The target is a DUF2789 domain-containing protein from a bacterium, and the binder is a nanobody; residues in both are numbered sequentially along the chains shown.

Target sequence: MDTVIPDFTSLFAQLGLDNDDRAIEQFIDTHKLPANVRIAEAPYWNTSQRLFFEEAITQDAQWAETIEHLDSALHM

Starting nanobody: QVQLQESGGGLVQAGGSLRLSCAVSGITDRIKYSYWYRQAPGKQRELVAIISGSGKTYYADSAKGRFTISRDNTKNTVYLQMDNLKPEDTAVYYCNAESSGSSYWGQGTQVTVSS

Folding the sequences together gives this model.
Amino acid sequence: MDTVIPDFTSLFAQLGLDNDDRAIEQFIDTHKLPANVRIAEAPYWNTSQRLFFEEAITQDAQWAETIEHLDSALHM
Amino acid sequence: QVQLQESGGGLVQAGGSLRLSCAVSGITDRIKYSYWYRQAPGKQRELVAIISGSGKTYYADSAKGRFTISRDNTKNTVYLQMDNLKPEDTAVYYCNAESSGSSYWGQGTQVTVSS
């Protein structure tokens, strides 16, 4: 049984964001981060979203790879 | 069982071109977000290119103008056309593709660019 890595649709749903293809594309295009700001440090997260990132990055490996995909996309 | 198989790597001289393919099997829905990553020995894996579910493309600065990501949903295959290759492009190239709520990695294909 392979480890299941959630996709962007699942991650955006977990964050309480619209998760259709257009919404994800628009989020990526409008939420770019400077090189020195990691996704968990972004200024636009609410309290629940910030807690999710803190737990996922430090304690919950389920989401870690998908979060890294999004972090990378926000720096392209 | 979902499987991703990369192909098209090899040895090429600087300035040359290669086309990588990532064939996806075992899926029930269409391929959505797809990615090409690369990893050189002793370095961190880095994102090279993204193609979105709608076909919109994004590139790392190191790839812009030289690499083109594309997808053929009738063949369930993702491509990376690499032109004007440089020795710095030497790495194992991995595809990642999303389908049905999950994403999956291929095993990688070696690209070696000699000067």
């Amino acid at each position: 049984m392979d480890t299941v890595i959630p996709d962007f649709t699942s991650l955006f749903a977990q964050l309480g964001l619209d998760n259709d293809d257009r919404a994800i594309e628009q989020f990526i295009d409008t939420h770019k981060l400077p090189a020195n700001v990691r996704i968990a440090e972004a200024p636009y997260w609410n309290t629940s979203q910030r807690l999710f990132f803190e737990e996922a990055i430090t304690q919950d490996a389920q989401w870690a790879e998908t979060i890294e995909h999004l972090d990378s996309a926000l720096h392209m | 069982q979902v499987q991703l198989q990369e192909s098209g790597g090899g040895l090429v001289q600087a300035g040359g071109s290669l086309r990588l393919s990532c064939a996806v099997s075992g899926i029930t829905d269409r391929i959505k977000y797809s990615y090409w990553y690369r990893q050189a020995p002793g370095k961190q894996r880095e994102l090279v290119a993204i193609i979105s579910g709608s076909g919109k493309t994004y590139y790392a600065d190191s790839a812009k103008g030289r690499f083109t990501i594309s997808r053929d949903n009738t063949k369930n295959t993702v491509y990376l056309q690499m032109d004007n290759l440089k020795p710095e492009d030497t790495a194992v190239y991995y595809c990642n593709a999303e389908s049905s709520g999950s994403s999956y990695w291929g095993q990688g294909t070696q690209v070696t660019v000699s000067s």

Every structure and every binding effect described here was computed, the latter from a model's own scoring of the interface, and none of it has been measured.

The first round combines T28S + Y58R. In the starting design, T28 in CDR1 has no steady contact with the target. Y58, in CDR2, lies against target residues I28 and M76 and hydrogen-bonds to D29. Checked in silico, the pair looks like a wash, so the starting design stays the parent. S28 is as idle as T28 was. R58 forms a salt bridge with target D29, keeps its contact with I28 and bonds to the backbone of E25, but loses M76 and comes close to the target's K32. Repulsion between those two positive charges may offset the attraction to D29.

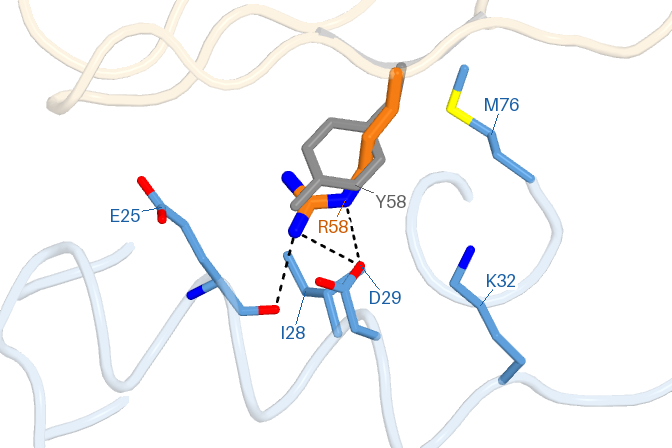
Close-up of Y58R with target residues E25, I28, D29, K32 and M76; the old side chain is gray, the new one orange and the target's residues blue. Here and below, any dashes link polar atoms that lie close in one sampled model; the description keeps to bonds found in a majority of the models.

The next round is I50D + S103I. I50, in CDR2, sits against target A73 and M76, while S103, in CDR3, pairs backbone to backbone with target I5. With the parent as the point of comparison, the predicted outcome is a heavy loss, and the parent stands. The model no longer places the variant confidently on the target, so there are no new contacts to read. A negative charge at position 50 probably suits A73 and M76 poorly, but the round can't say how much of the damage belongs to either substitution.

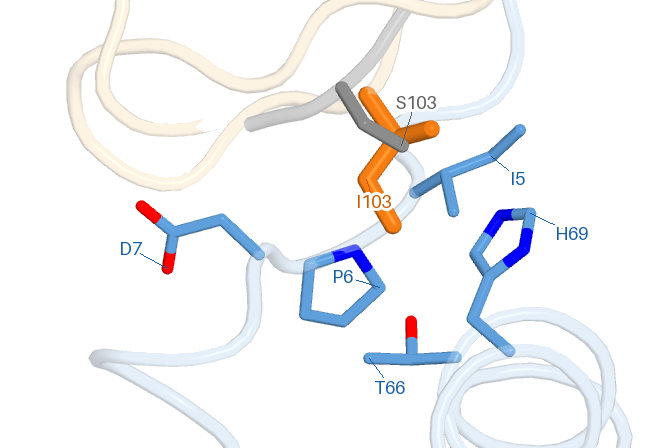
Close-up of S103I, with the variant laid onto the earlier design's pose, and target residues I5, P6, D7, T66 and H69.

G53L changes a CDR2 glycine that only grazes target D21 and E25. It likely makes the binder looser than the parent, by a plain margin in the prediction, and is not kept. L53 now rests against D21, and the neighboring Y58 picks up contact with D29. More contact doesn't mean better contact here: a greasy leucine gains little from a charged aspartate, which may be why the extra bulk doesn't pay.

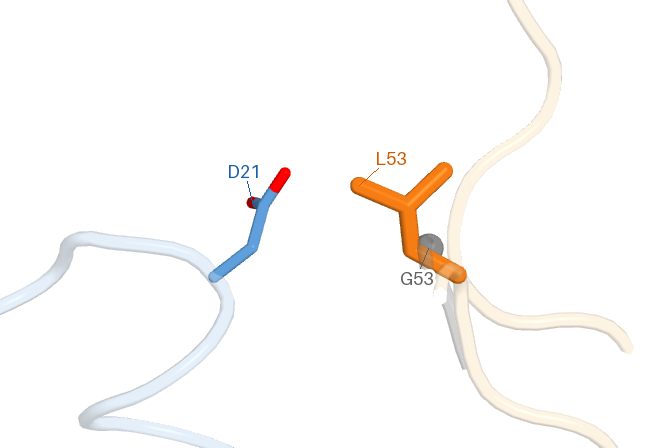
Close-up of G53L with target residue D21.

Y58H returns to position 58, where the parent's tyrosine touches target I28 and M76 and hydrogen-bonds to D29. The substitution is predicted to impair binding plainly, and the parent keeps its tyrosine. H58 holds on to M76 alone. Histidine is smaller and more polar than tyrosine, so it likely covers this partly greasy patch less well, and the bond to D29 is gone too.

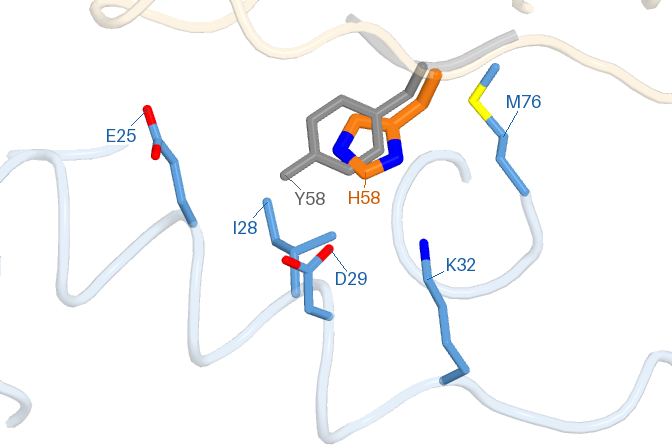
Close-up of Y58H with target residues E25, I28, D29, K32 and M76.

K56G removes a CDR2 lysine that forms a salt bridge with target D29. Checked in silico, it looks like a severe binder downgrade, and the lysine stays in the parent. The modelled complex loses its confident arrangement. Glycine has no side chain and no charge to offer D29, so the loss of that salt bridge is the likely reason, and this time no second substitution clouds the reading.

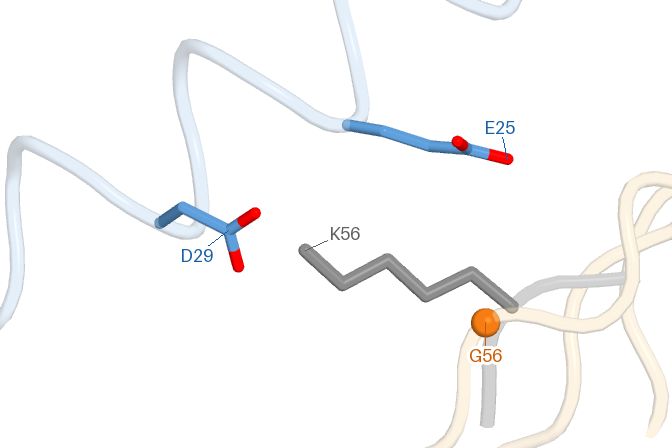
Close-up of K56G with target residues E25 and D29.

Y33F takes a single hydroxyl off a CDR1 tyrosine that lies against target F8 and I24. The predicted binding outcome, compared with the parent, is a plain gain, so Y33F is carried forward and the design bearing it becomes the new parent. F33 still covers F8 and I24 and now reaches I28 as well, while the binder's K32 gains a hydrogen bond to target T9. All three of F33's neighbors are hydrophobic, so a ring without a polar group probably fits them better.

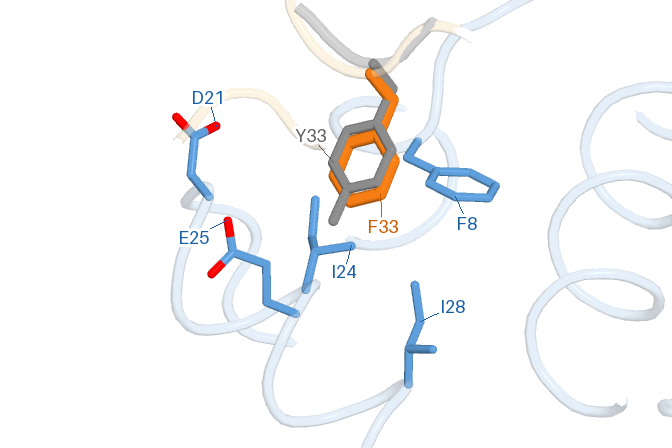
Close-up of Y33F with target residues F8, D21, I24, E25 and I28.

S102A sits in CDR3, where the parent's serine makes only light contact with target V4, I5, P6 and D7. The substitution isn't expected to move binding, and the parent is unchanged. A102 grazes the same four residues just as lightly. The serine hydroxyl had no listed bond to the target, so losing it likely costs nothing.

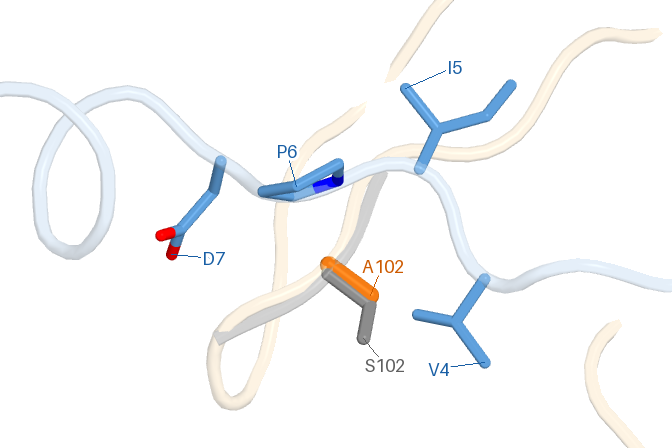
Close-up of S102A with target residues V4, I5, P6 and D7.

F33K + G101D touches two loops. F33 covers target F8, I24 and I28, and G101, in CDR3, pairs backbone to backbone with D7 and also offers backbone hydrogen bonds to D7 and S10. Together the substitutions likely make a much looser binder than the parent, by the model's reckoning, and neither is kept. No confident arrangement survives. A charged lysine is a poor match for a hydrophobic patch, and an aspartate at 101 would put a negative charge near target D7; the round doesn't separate the two.

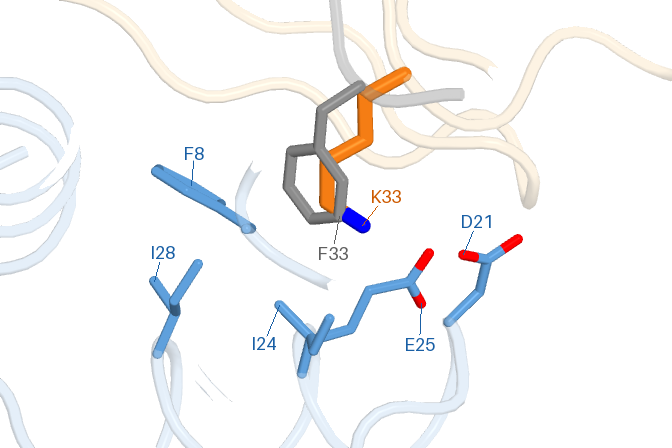
Close-up of F33K with target residues F8, D21, I24, E25 and I28.

Y35H + Y58W pairs CDR1 with CDR2. Y35 touches target F8 and H69; Y58 touches I28 and M76 and hydrogen-bonds to D29. In silico the pair looks like a plain binder upgrade, and both substitutions enter the new parent. H35 keeps F8 but lets go of H69. W58 keeps everything the tyrosine had and adds contact with E25, while the binder's K32 gains a salt bridge with target D21. The larger aromatic surface of tryptophan may well help, though the credit can't be divided between the two changes.

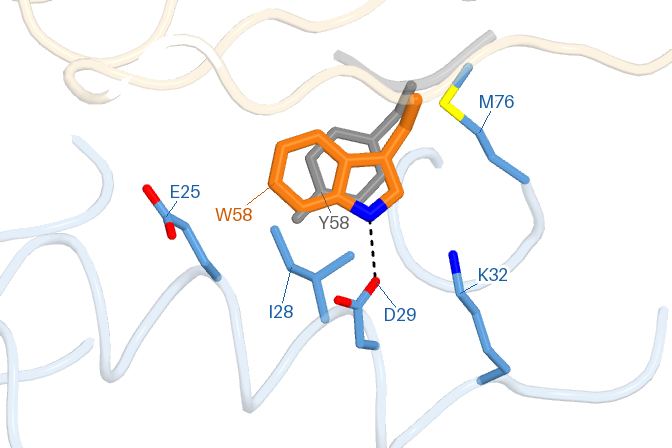
Close-up of Y58W with target residues E25, I28, D29, K32 and M76.

S102T revisits the CDR3 serine that only brushes target V4, I5, P6 and D7. Set against the parent, the predicted outcome is a wash, and the serine remains. T102 now rests on V4, and neighboring S103 on I5, but the binder's K32 loses its salt bridge with target D21. The small gain in contact and the lost charge pairing may simply cancel.

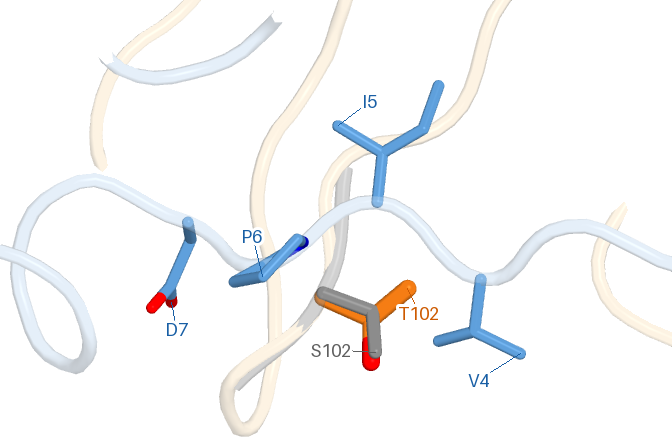
Close-up of S102T with target residues V4, I5, P6 and D7.

G101S changes the CDR3 glycine whose backbone bonds to target D7 and S10. The substitution is predicted to impair binding severely, and the parent keeps its glycine. The model finds no arrangement it trusts. Serine is among the smallest replacements available, so the likely lesson is that this spot has little tolerance for any side chain.

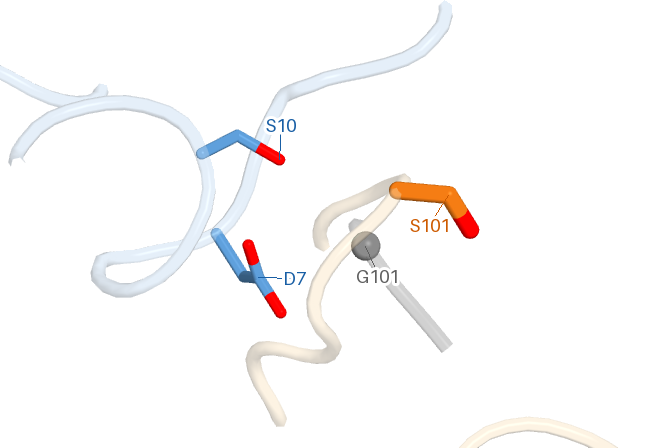
Close-up of G101S, with the variant laid onto the earlier design's pose, and target residues D7 and S10.

S103Y puts a large aromatic residue at the CDR3 position that pairs backbone to backbone with target I5. It likely makes the binder far looser than the parent, as modelled, and is dropped. Yet the contact list grows: Y103 keeps the pairing with I5 and lies against I5, D7, F8 and H69, and W105 touches E65. The cost appears next door, where E98 comes off F8 and G101 loses its backbone hydrogen bonds to D7 and S10. The tyrosine's bulk probably disturbs the loop that supplied them.

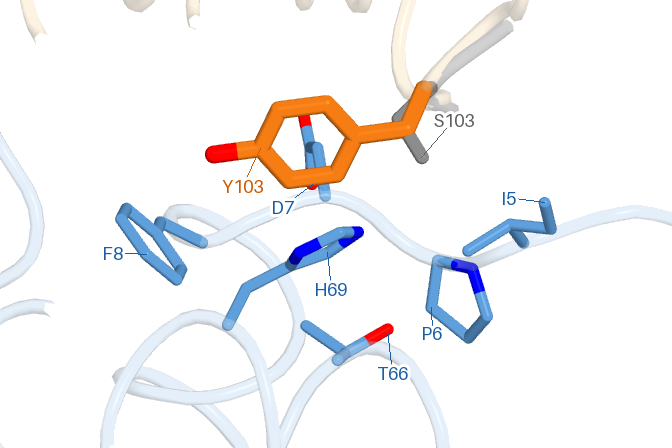
Close-up of S103Y with target residues I5, P6, D7, F8, T66 and H69.

F33Y puts back the hydroxyl at position 33, where the parent's phenylalanine covers target F8, I24 and I28. Checked in silico, it looks like a steep binder downgrade, so phenylalanine stays. Y33 still touches F8 and I24 but gives up I28. A polar hydroxyl beside hydrophobic residues is a plausible cause, though one lost contact doesn't explain so large a predicted drop.

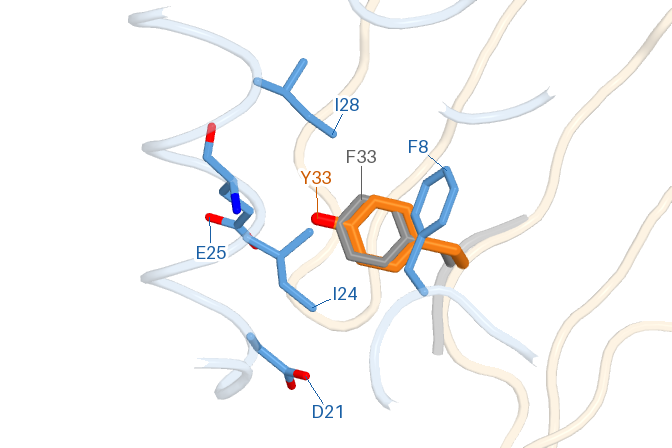
Close-up of F33Y with target residues F8, D21, I24, E25 and I28.

S52F + S103I joins CDR2 and CDR3. S52 touches target E25 and hydrogen-bonds to it, and S103 pairs with the I5 backbone. The predicted binding outcome, relative to the parent, is a heavy loss, and the parent stands. The modelled complex has no dependable arrangement. Phenylalanine's side chain can't replace the hydrogen bond to E25, which may contribute, but S103I is present as well and the blame stays shared.

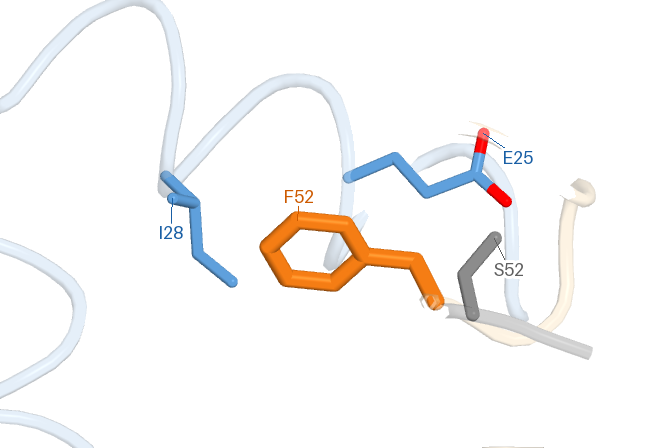
Close-up of S52F, with the variant laid onto the earlier design's pose, and target residues E25 and I28.

S54A + G101A is a pair of small changes. S54, in CDR2, hydrogen-bonds to target E25, and G101 makes its backbone bonds to D7 and S10. The combination is predicted to weaken binding greatly, and neither substitution is kept. Again the model commits to no arrangement. Alanine at 54 can't make the side-chain bond to E25, but how much that matters beside the change at 101 is unresolved.

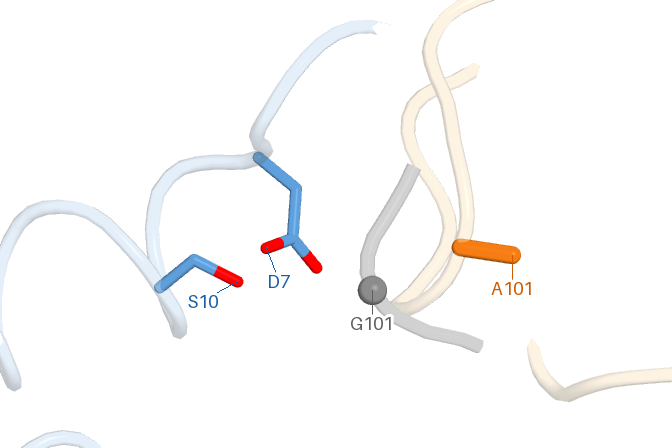
Close-up of G101A with target residues D7 and S10.

F33I + S100D pairs the CDR1 phenylalanine, set against target F8, I24 and I28, with a CDR3 serine that only grazes D7. Together they likely make the binder much looser than the parent, according to the model, and the parent carries on unchanged. Confidence in the complex is lost. An aspartate at 100 would bring a negative charge toward the like-charged D7, which may hurt; whether isoleucine at 33 is harmful by itself remains open.

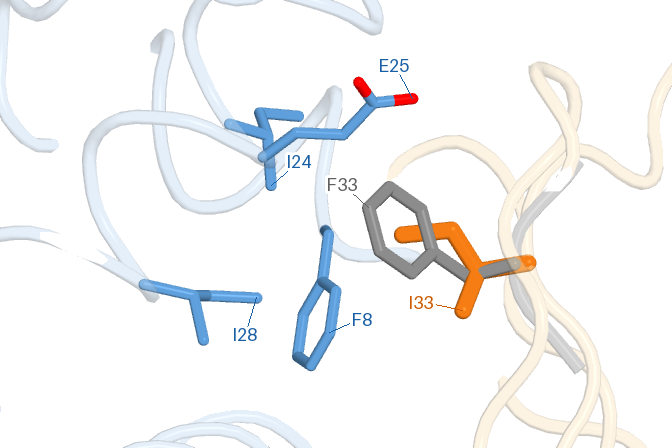
Close-up of F33I, with the variant laid onto the earlier design's pose, and target residues F8, I24, E25 and I28.

G101R places a long, positively charged side chain at the glycine that bonds through its backbone to target D7 and S10. In silico it looks like a drastic binder downgrade, and glycine is retained. No trustworthy arrangement emerges. Arginine might have been drawn to the negative D7, but any such attraction evidently doesn't make up for the change, and its size is the likelier problem.

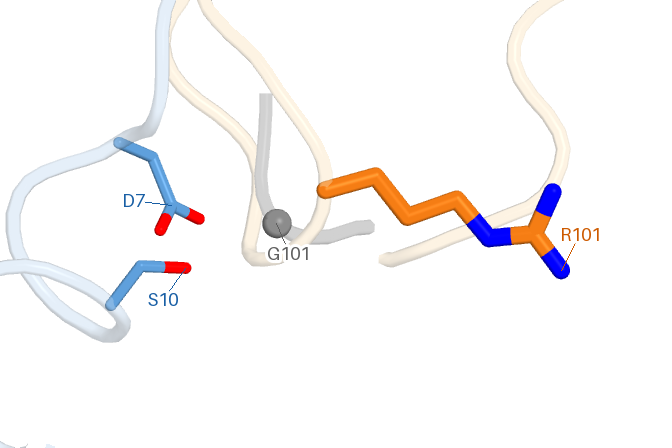
Close-up of G101R, with the variant laid onto the earlier design's pose, and target residues D7 and S10.

N96L replaces a CDR3 asparagine that makes only light contact with target H69. The substitution is predicted to improve binding plainly, and it joins the parent. L96 itself touches H69 as lightly as before. The changes lie elsewhere: S103 now rests on I5 and its side chain hydrogen-bonds to the backbone of P6, while Y37 loses its hydrogen bond to H69. The better-seated S103 may account for the gain, but the contacts don't show how leucine at 96 brings it about.

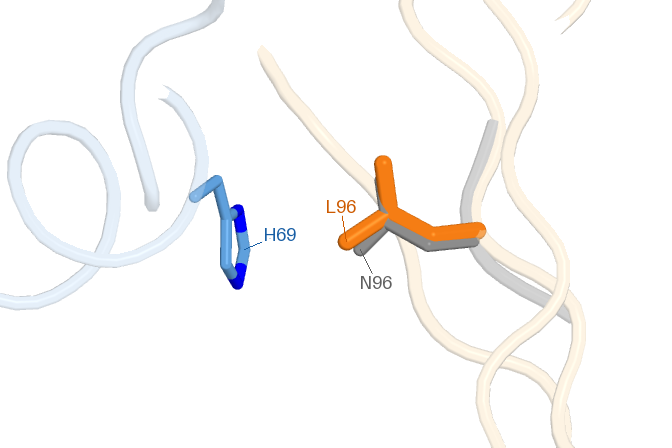
Close-up of N96L with target residue H69.

S54Q + S103D changes two serines. S54 hydrogen-bonds to target E25; S103 pairs with the I5 backbone, rests on I5 and bonds to the backbone of P6. Compared with the parent, the predicted outcome is a severe loss, and both serines stay. The model loses its confident arrangement. Aspartate at 103 would add a negative charge in the neighborhood of D7, a likely source of repulsion, though the glutamine at 54 can't be cleared.

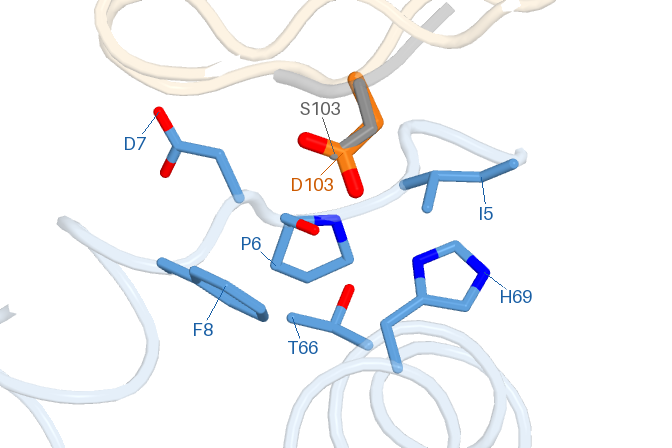
Close-up of S103D with target residues I5, P6, D7, F8, T66 and H69.

The best design overall is therefore the parent that came out of N96L. It carries Y33F, Y35H, Y58W and N96L, and is predicted to bind far better than the starting nanobody.

Final nanobody: QVQLQESGGGLVQAGGSLRLSCAVSGITDRIKFSHWYRQAPGKQRELVAIISGSGKTWYADSAKGRFTISRDNTKNTVYLQMDNLKPEDTAVYYCLAESSGSSYWGQGTQVTVSS

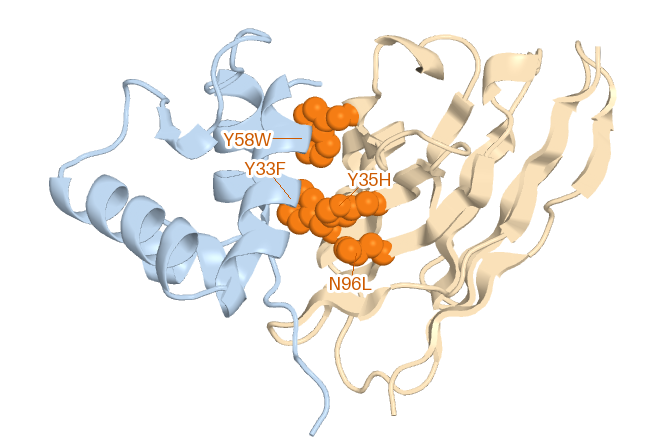
The whole final complex, with the target in pale blue, the binder in pale orange and the side chains that differ from the start shown as orange spheres.

Taken together, the predictions favor a binder that meets this target in three ways. The first is a flat, greasy contact with the helices. Position 33 wants phenylalanine against F8 and I24: tyrosine is predicted to be worse in both directions of the swap, while lysine and isoleucine failed only in company. Position 58 favors a large aromatic that also bonds to D29. Tryptophan did well there alongside Y35H, histidine alone did worse, and arginine, paired with an idle change, merely broke even. I50 and L47 cover A73 and M76, but I50 was only ever changed together with S103.

The second is charge and polarity matched to the target's acidic residues. K56 should stay to meet D29, and R30 and K32 pair with D21. S52 and S54 bond to E25, though their importance was never isolated. Leucine at 53, facing D21, is best avoided.

The third is a CDR3 loop held close by its backbone. G101 should remain glycine: serine and arginine alone are each predicted to be ruinous, and alanine and aspartate fared no better in combination. S103 should stay small; tyrosine alone is predicted to do great harm, and isoleucine and aspartate appear only in failed pairs. Position 102 tolerates alanine or threonine, and leucine at 96 is favored for reasons the contacts leave unclear. Extra negative charge near D7 looks unwise, and more contact is no guarantee of a better predicted binder.